Point changes in a minibinder against a RusA family endodeoxyribonuclease

Target sequence: MTCECVRLAVRISGGESLSCSDCSRFPLGKRTTEQTSAVNFWTPEQGVKLRLPYPVSANRYWRHFRGRVVRSAAANAYRAQIVQIAMKAGVLMFDGSVSLGIHLLPKLTKKGLASGTCIDLSNAWKVAEDALQGIAYHNDRQVRGFGALFGDPVENGGLVVVIKAFDT

Starting binder, 77 residues: QVIPFKDFSKYLPPLDEDLDEDEQLELAQEPDDDDEFMEAYLEFYDETGDENLIPIRGDDGAIYFFDASGKLVKKRN

Co-folded model of the target and the binder:
Amino acid sequence: MTCECVRLAVRISGGESLSCSDCSRFPLGKRTTEQTSAVNFWTPEQGVKLRLPYPVSANRYWRHFRGRVVRSAAANAYRAQIVQIAMKAGVLMFDGSVSLGIHLLPKLTKKGLASGTCIDLSNAWKVAEDALQGIAYHNDRQVRGFGALFGDPVENGGLVVVIKAFDT
Amino acid sequence: QVIPFKDFSKYLPPLDEDLDEDEQLELAQEPDDDDEFMEAYLEFYDETGDENLIPIRGDDGAIYFFDASGKLVKKRN
């Protein structure tokens, strides 16, 4: 069952946060001060921000092998890079529900423009969600809110993730 | 209603051959060049039940298994 306020909160134009002012079940004044900005997945207060390498495409991430669907060698190398980054940043495992915000940073072309063949955003999100399992949270079922945007292109591309407690 | 699946060729500047040829080939072909790696991975996964294992082939050809906290838990030649 999806509240209209949640749908309004994820409808973002120009990066503005929307508050829940029209939902009779969740009047704005009954939530904590943090929850008046609950749809901002991009700020790292009370959360973790990581800069990750450009994600493996979804088509390369999983393999069928001997009747199973498993992570590919490329996927496991990507996860190893995330472990190293998370350890250096001091990331602690989240035990409760989380929100996961991502910015996919396209690769730069030789002309200095964003690559026109960047993987699409939904595939980047699926990869990011799986790649963080076991590192930032135990199971991707803990992800109860998400957002995904393109960010600015950078050399070799990248992925910025923000992981926050969700409705604690 | 159906988003064109072809990557941008109709609307964007001419294809940037330098960045996407390898990626396009990989999307079209998913070779499993490393069956021994995948067999070792499945054997140890079945033994431990740890779905978050991270197997990596090292430069020496050995397969190193890390858990998700970064600890080496097995090496297989």

The target is a RusA family crossover junction endodeoxyribonuclease. At the site, the binder's second helix lies against target strand residues Phe65, Arg68 and Val70 and loop residue Arg66. The binder's following loop and first strand reach target Arg71, the helix carrying Asn76, Arg79 and Ala80, and a loop at Gln133 and Gly134. Every structure and effect here comes from a computed model of the interface, with nothing measured. Each mutant is compared with the parent sequence, meaning the best design so far.

Changing serine 9 to isoleucine, in a binder loop, ranks far worse. Ser9 has no stable contact, whereas Ile9 rests against target Gln84. However, the binder shifts and its Ala68 leaves target Gly134, so the new contact may come at the expense of the overall fit.

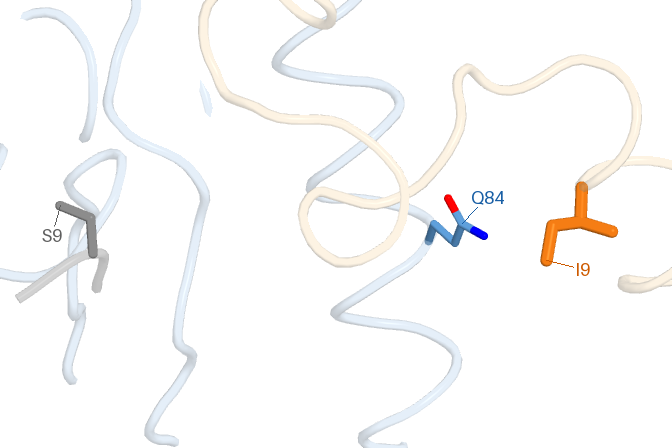
Serine 9 to isoleucine near target Gln84, with the old binder overlaid on the new pose, the old side chain gray, the new one orange and the target blue. In every panel, a dashed line is a polar contact in that particular model; some don't hold up in repeat predictions, and the text doesn't count them.

With phenylalanine 44 to methionine, in the second helix, predicted binding is reduced. Neither side chain holds onto the target, but the pose moves: binder Ile54 trades target Asn76 for Val83, and binder Asn52 gains a hydrogen bond to target Arg71. The aromatic ring may support the binder's own structure.

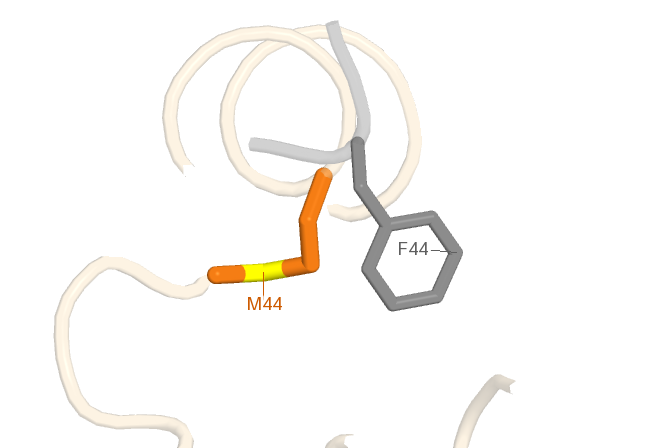
Phenylalanine 44 to methionine, with no target residue close enough to draw.

Arginine 76 to tyrosine, in the binder's third strand, is predicted to destabilize the complex greatly. Neither residue engages the target. The binder repositions, its Asn52 bonding to target Arg71 and its Ala68 losing target Gly134, but these contacts do not readily explain so large an effect.

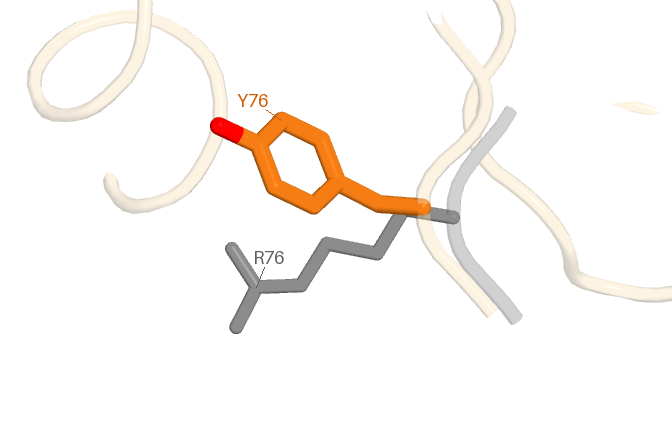
Arginine 76 to tyrosine, with no target residue nearby.

Predicted binding is essentially unchanged by serine 69 to asparagine. Both polar loop residues only graze target Val83 and Met87, which may be why the swap matters little despite a shift in pose. The parent sequence keeps serine.

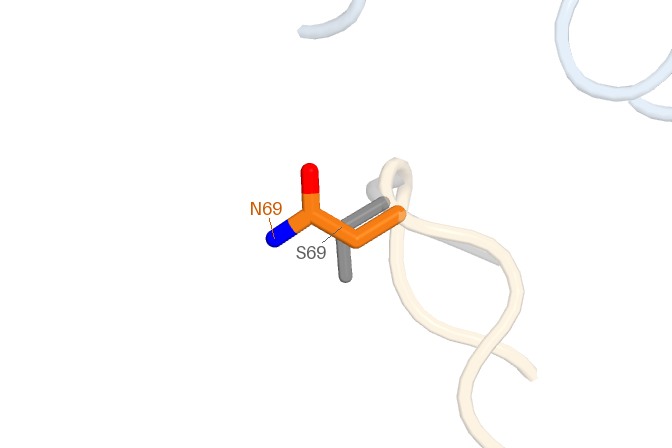
Serine 69 to asparagine, shown without target residues.

Predicted affinity falls sharply with aspartate 46 to asparagine, in the second helix. Asp46 forms a salt bridge with target Arg68, while the similarly sized but neutral Asn46 makes a hydrogen bond to it. The pose shifts, and a new bond from binder Asn52 to target Arg71 does not compensate. The negative charge seems to matter.

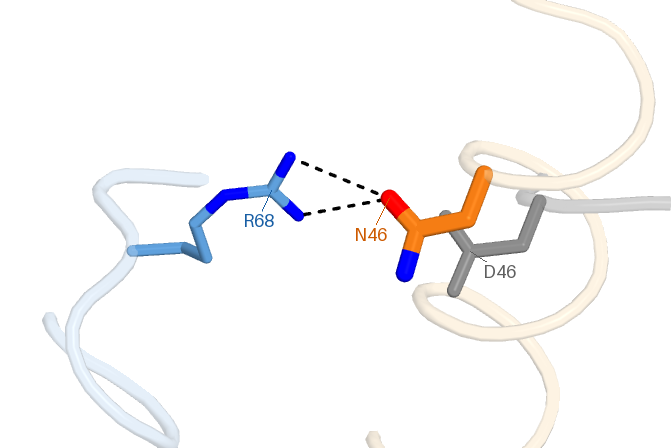
Aspartate 46 to asparagine beside target Arg68.

Aspartate 46 to glutamate ranks worse. The salt bridge with target Arg68 survives, and the binder moves so that its Phe8 meets target Val83 and its Leu12 meets target Ala80 and Gln84. Charge alone is apparently insufficient, and the shorter aspartate may set a better spacing.

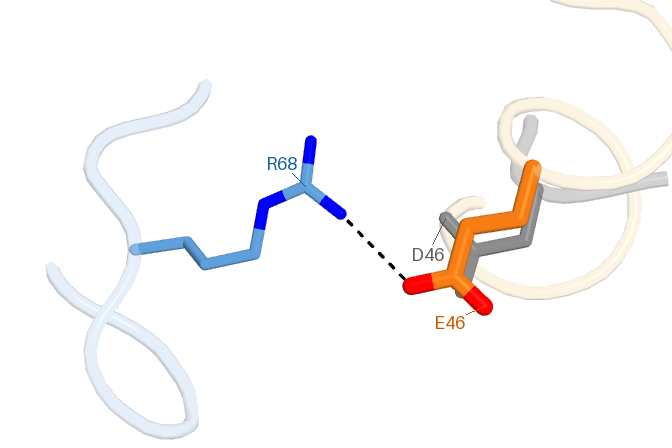
Aspartate 46 to glutamate beside target Arg68.

Changing glutamate 39 to isoleucine, also in the second helix, reduces predicted binding. Glu39 lies against target Phe65 and forms a salt bridge with Arg66. Ile39 touches both in a shifted pose but cannot pair with the arginine's charge, which is the likely cost.

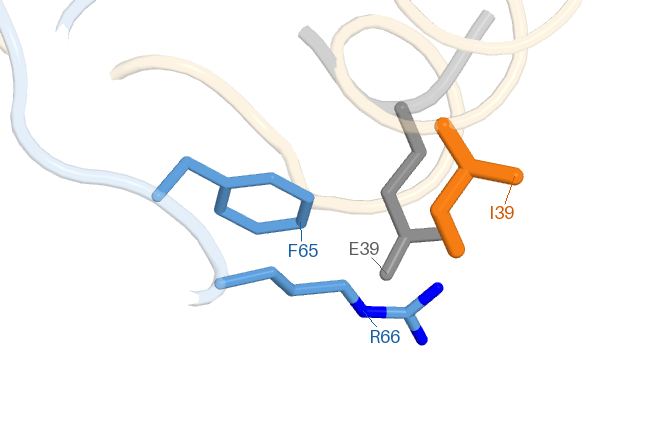
Glutamate 39 to isoleucine, overlaid beside target Phe65 and Arg66.

Glutamate 26 to lysine, in the first helix, lowers predicted affinity. Neither residue has a lasting target contact, and binder Asp16 even gains a salt bridge with target Arg60. The contacts leave this unexplained, although added positive charge may suit an arginine-rich site poorly.

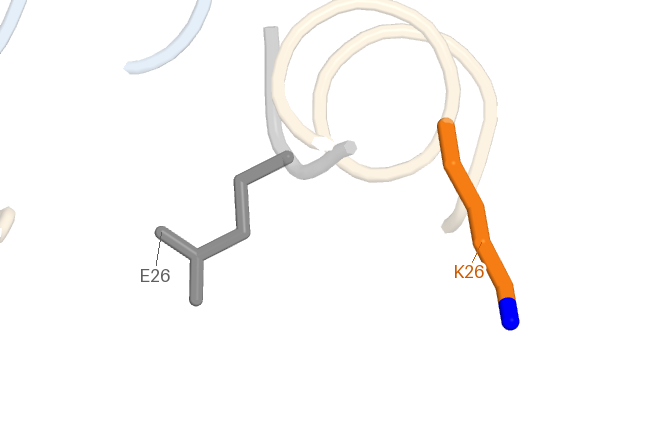
Glutamate 26 to lysine in overlay, with no target residue nearby.

The aspartate 35 to valine mutant, in the second helix, ranks worse. Both side chains sit against target Phe65. Elsewhere, binder Asp32 pairs with target Arg63 and binder Asn52 bonds to target Arg71, while binder Ala68 loses target Gly134. Valine's lack of charge or weak preference for helices could be responsible.

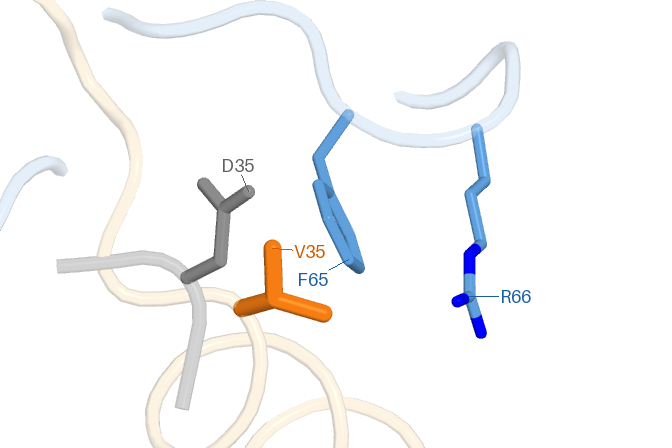
Aspartate 35 to valine with target Phe65 and Arg66.

Changing aspartate 32 to glutamine, in the loop before the second helix, improves predicted binding. Asp32 has no stable contact, and Gln32 only brushes target Ala73. The benefit may be indirect, since binder Asp33 now settles against target Ser72 and binder Glu39 against target Arg66. This mutant becomes the parent sequence.

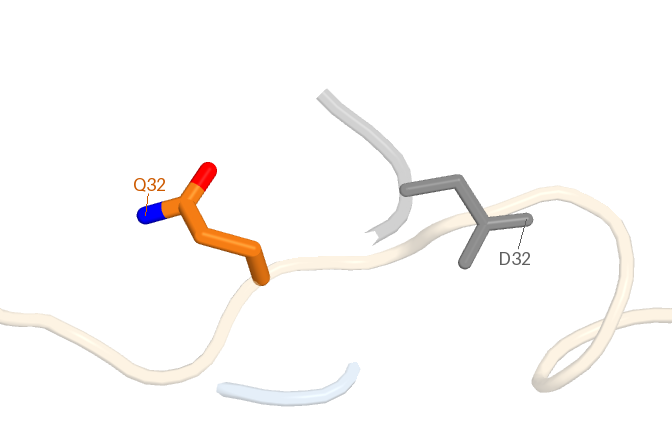
Aspartate 32 to glutamine in overlay, with no target residue close enough to draw.

Asparagine 52 to proline, in the loop after the second helix, ranks far worse. Asn52 hydrogen bonds to target Arg79 through its backbone, bonds to Gln133, and nestles against Gln133 and Gly134. With proline, the binder cannot be placed reliably, so its contacts are unknown. Losing the side-chain amide and constraining the backbone plausibly disrupts this anchor.

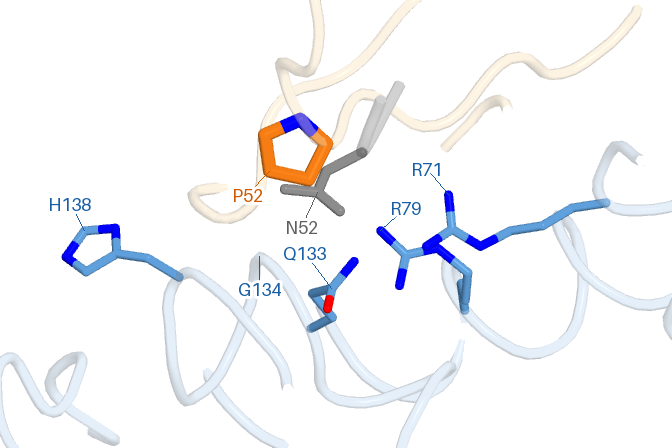
Asparagine 52 to proline among target Arg71, Arg79, Gln133, Gly134 and His138.

Aspartate 20 to asparagine, in the loop before the first helix, is predicted to destabilize the complex. The pose changes, though neither residue makes a persistent target contact. Weaker long-range attraction to the basic site is one possible reason.

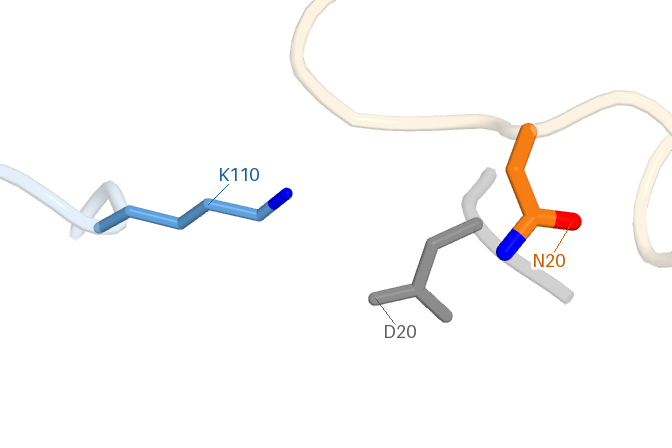
Aspartate 20 to asparagine near target Lys110.

Predicted affinity falls with glutamate 21 to serine, in the first helix. Glu21 lightly touches target Lys110, while Ser21 has no steady partner. Binder Ala68 gains contact with target Ile135, but removing an acid near a lysine may outweigh that.

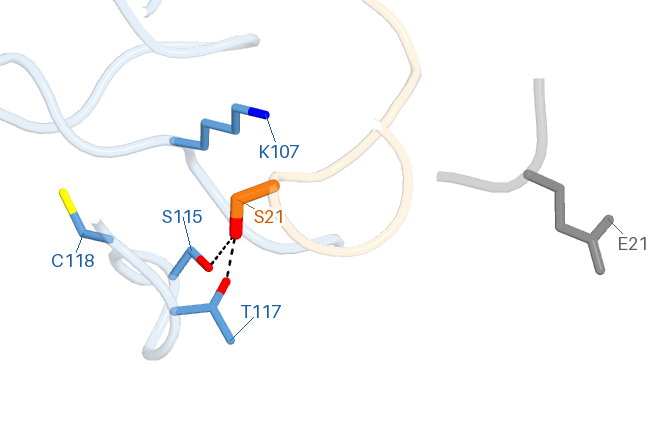
Glutamate 21 to serine, overlaid near target Lys107, Ser115, Thr117 and Cys118.

With proline 31 to isoleucine, predicted binding is greatly reduced. Pro31 rests on target Ala73, and Ile31 loses that contact. The binder shifts, its Asp33 leaving target Ser72 while its Phe8 reaches target Gln84. Proline's rigid ring probably holds this loop in a shape that fits the target.

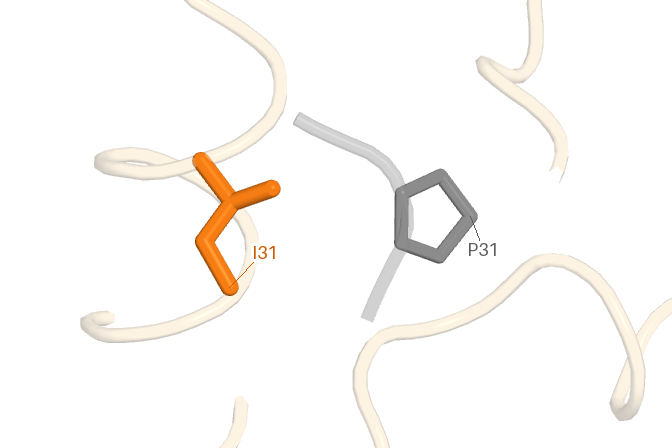
Proline 31 to isoleucine in overlay, shown without target residues.

Aspartate 46 to glutamate, now in the parent sequence carrying Gln32, ranks worse. This time the salt bridge with target Arg68 disappears, although binder Phe8 gains contact with target Gln84. Glutamate thus trails aspartate with or without the bridge, suggesting that side-chain length matters here.

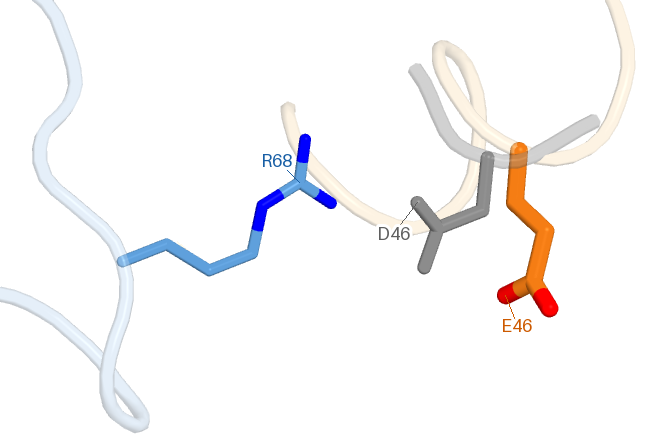
Aspartate 46 to glutamate with target Arg68.

Phenylalanine 37 to tyrosine, in the second helix, is predicted to stabilize the complex. Both rings lie against target Ala73, and tyrosine adds a hydrogen bond to target Asn76. Its hydroxyl likely supplies a polar partner while preserving the packing. The change is kept.

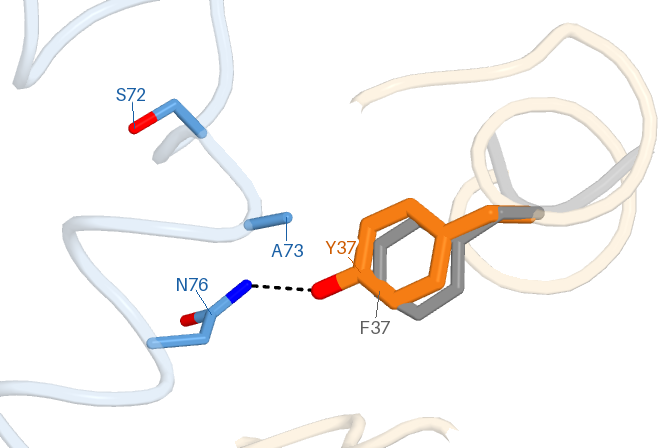
Phenylalanine 37 to tyrosine with target Ser72, Ala73 and Asn76.

The best design combines aspartate 32 to glutamine with phenylalanine 37 to tyrosine. It ranks far better than the start, and its interface is predicted with confidence.

Final sequence: QVIPFKDFSKYLPPLDEDLDEDEQLELAQEPQDDDEYMEAYLEFYDETGDENLIPIRGDDGAIYFFDASGKLVKKRN

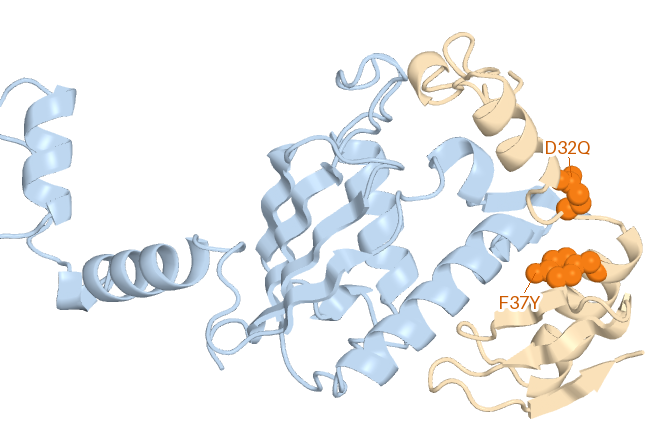
The whole final complex, with the target pale blue, the binder pale orange and the changed side chains as orange spheres.

Against this target, the predictions favor a binder that offers acids to the arginines and nonpolar surface to the patch beside them. Binder Asp46 pairs with target Arg68, where both charge and length appear important, and binder Glu39 pairs with Arg66. In the final model, binder Glu30 and Asp33 also pair with target Arg60 and Arg63, respectively. Binder Met38, Tyr41 and Leu42 cover the patch at target Phe65 and Val70, while binder Ile54, Pro55 and Ile56 lie along the target helix around Asn76. Those packing positions, like 30 and 33, are not varied, so their roles rest on modelled contacts alone.

Around target Ala73 and Asn76, the predictions favor proline at binder position 31, glutamine over aspartate at 32, and an aromatic ring that can hydrogen bond at 37. They also favor keeping binder Asp35 against target Phe65 and binder Asn52 against target Arg79 and Gln133. They argue against removing the binder's acids at 20, 21, 26, 35, 39 or 46, lengthening the one at 46, or putting proline at 52. Positions without a steady target contact also deserve care, since the changes tried at binder Ser9, Phe44 and Arg76 all reduce predicted binding.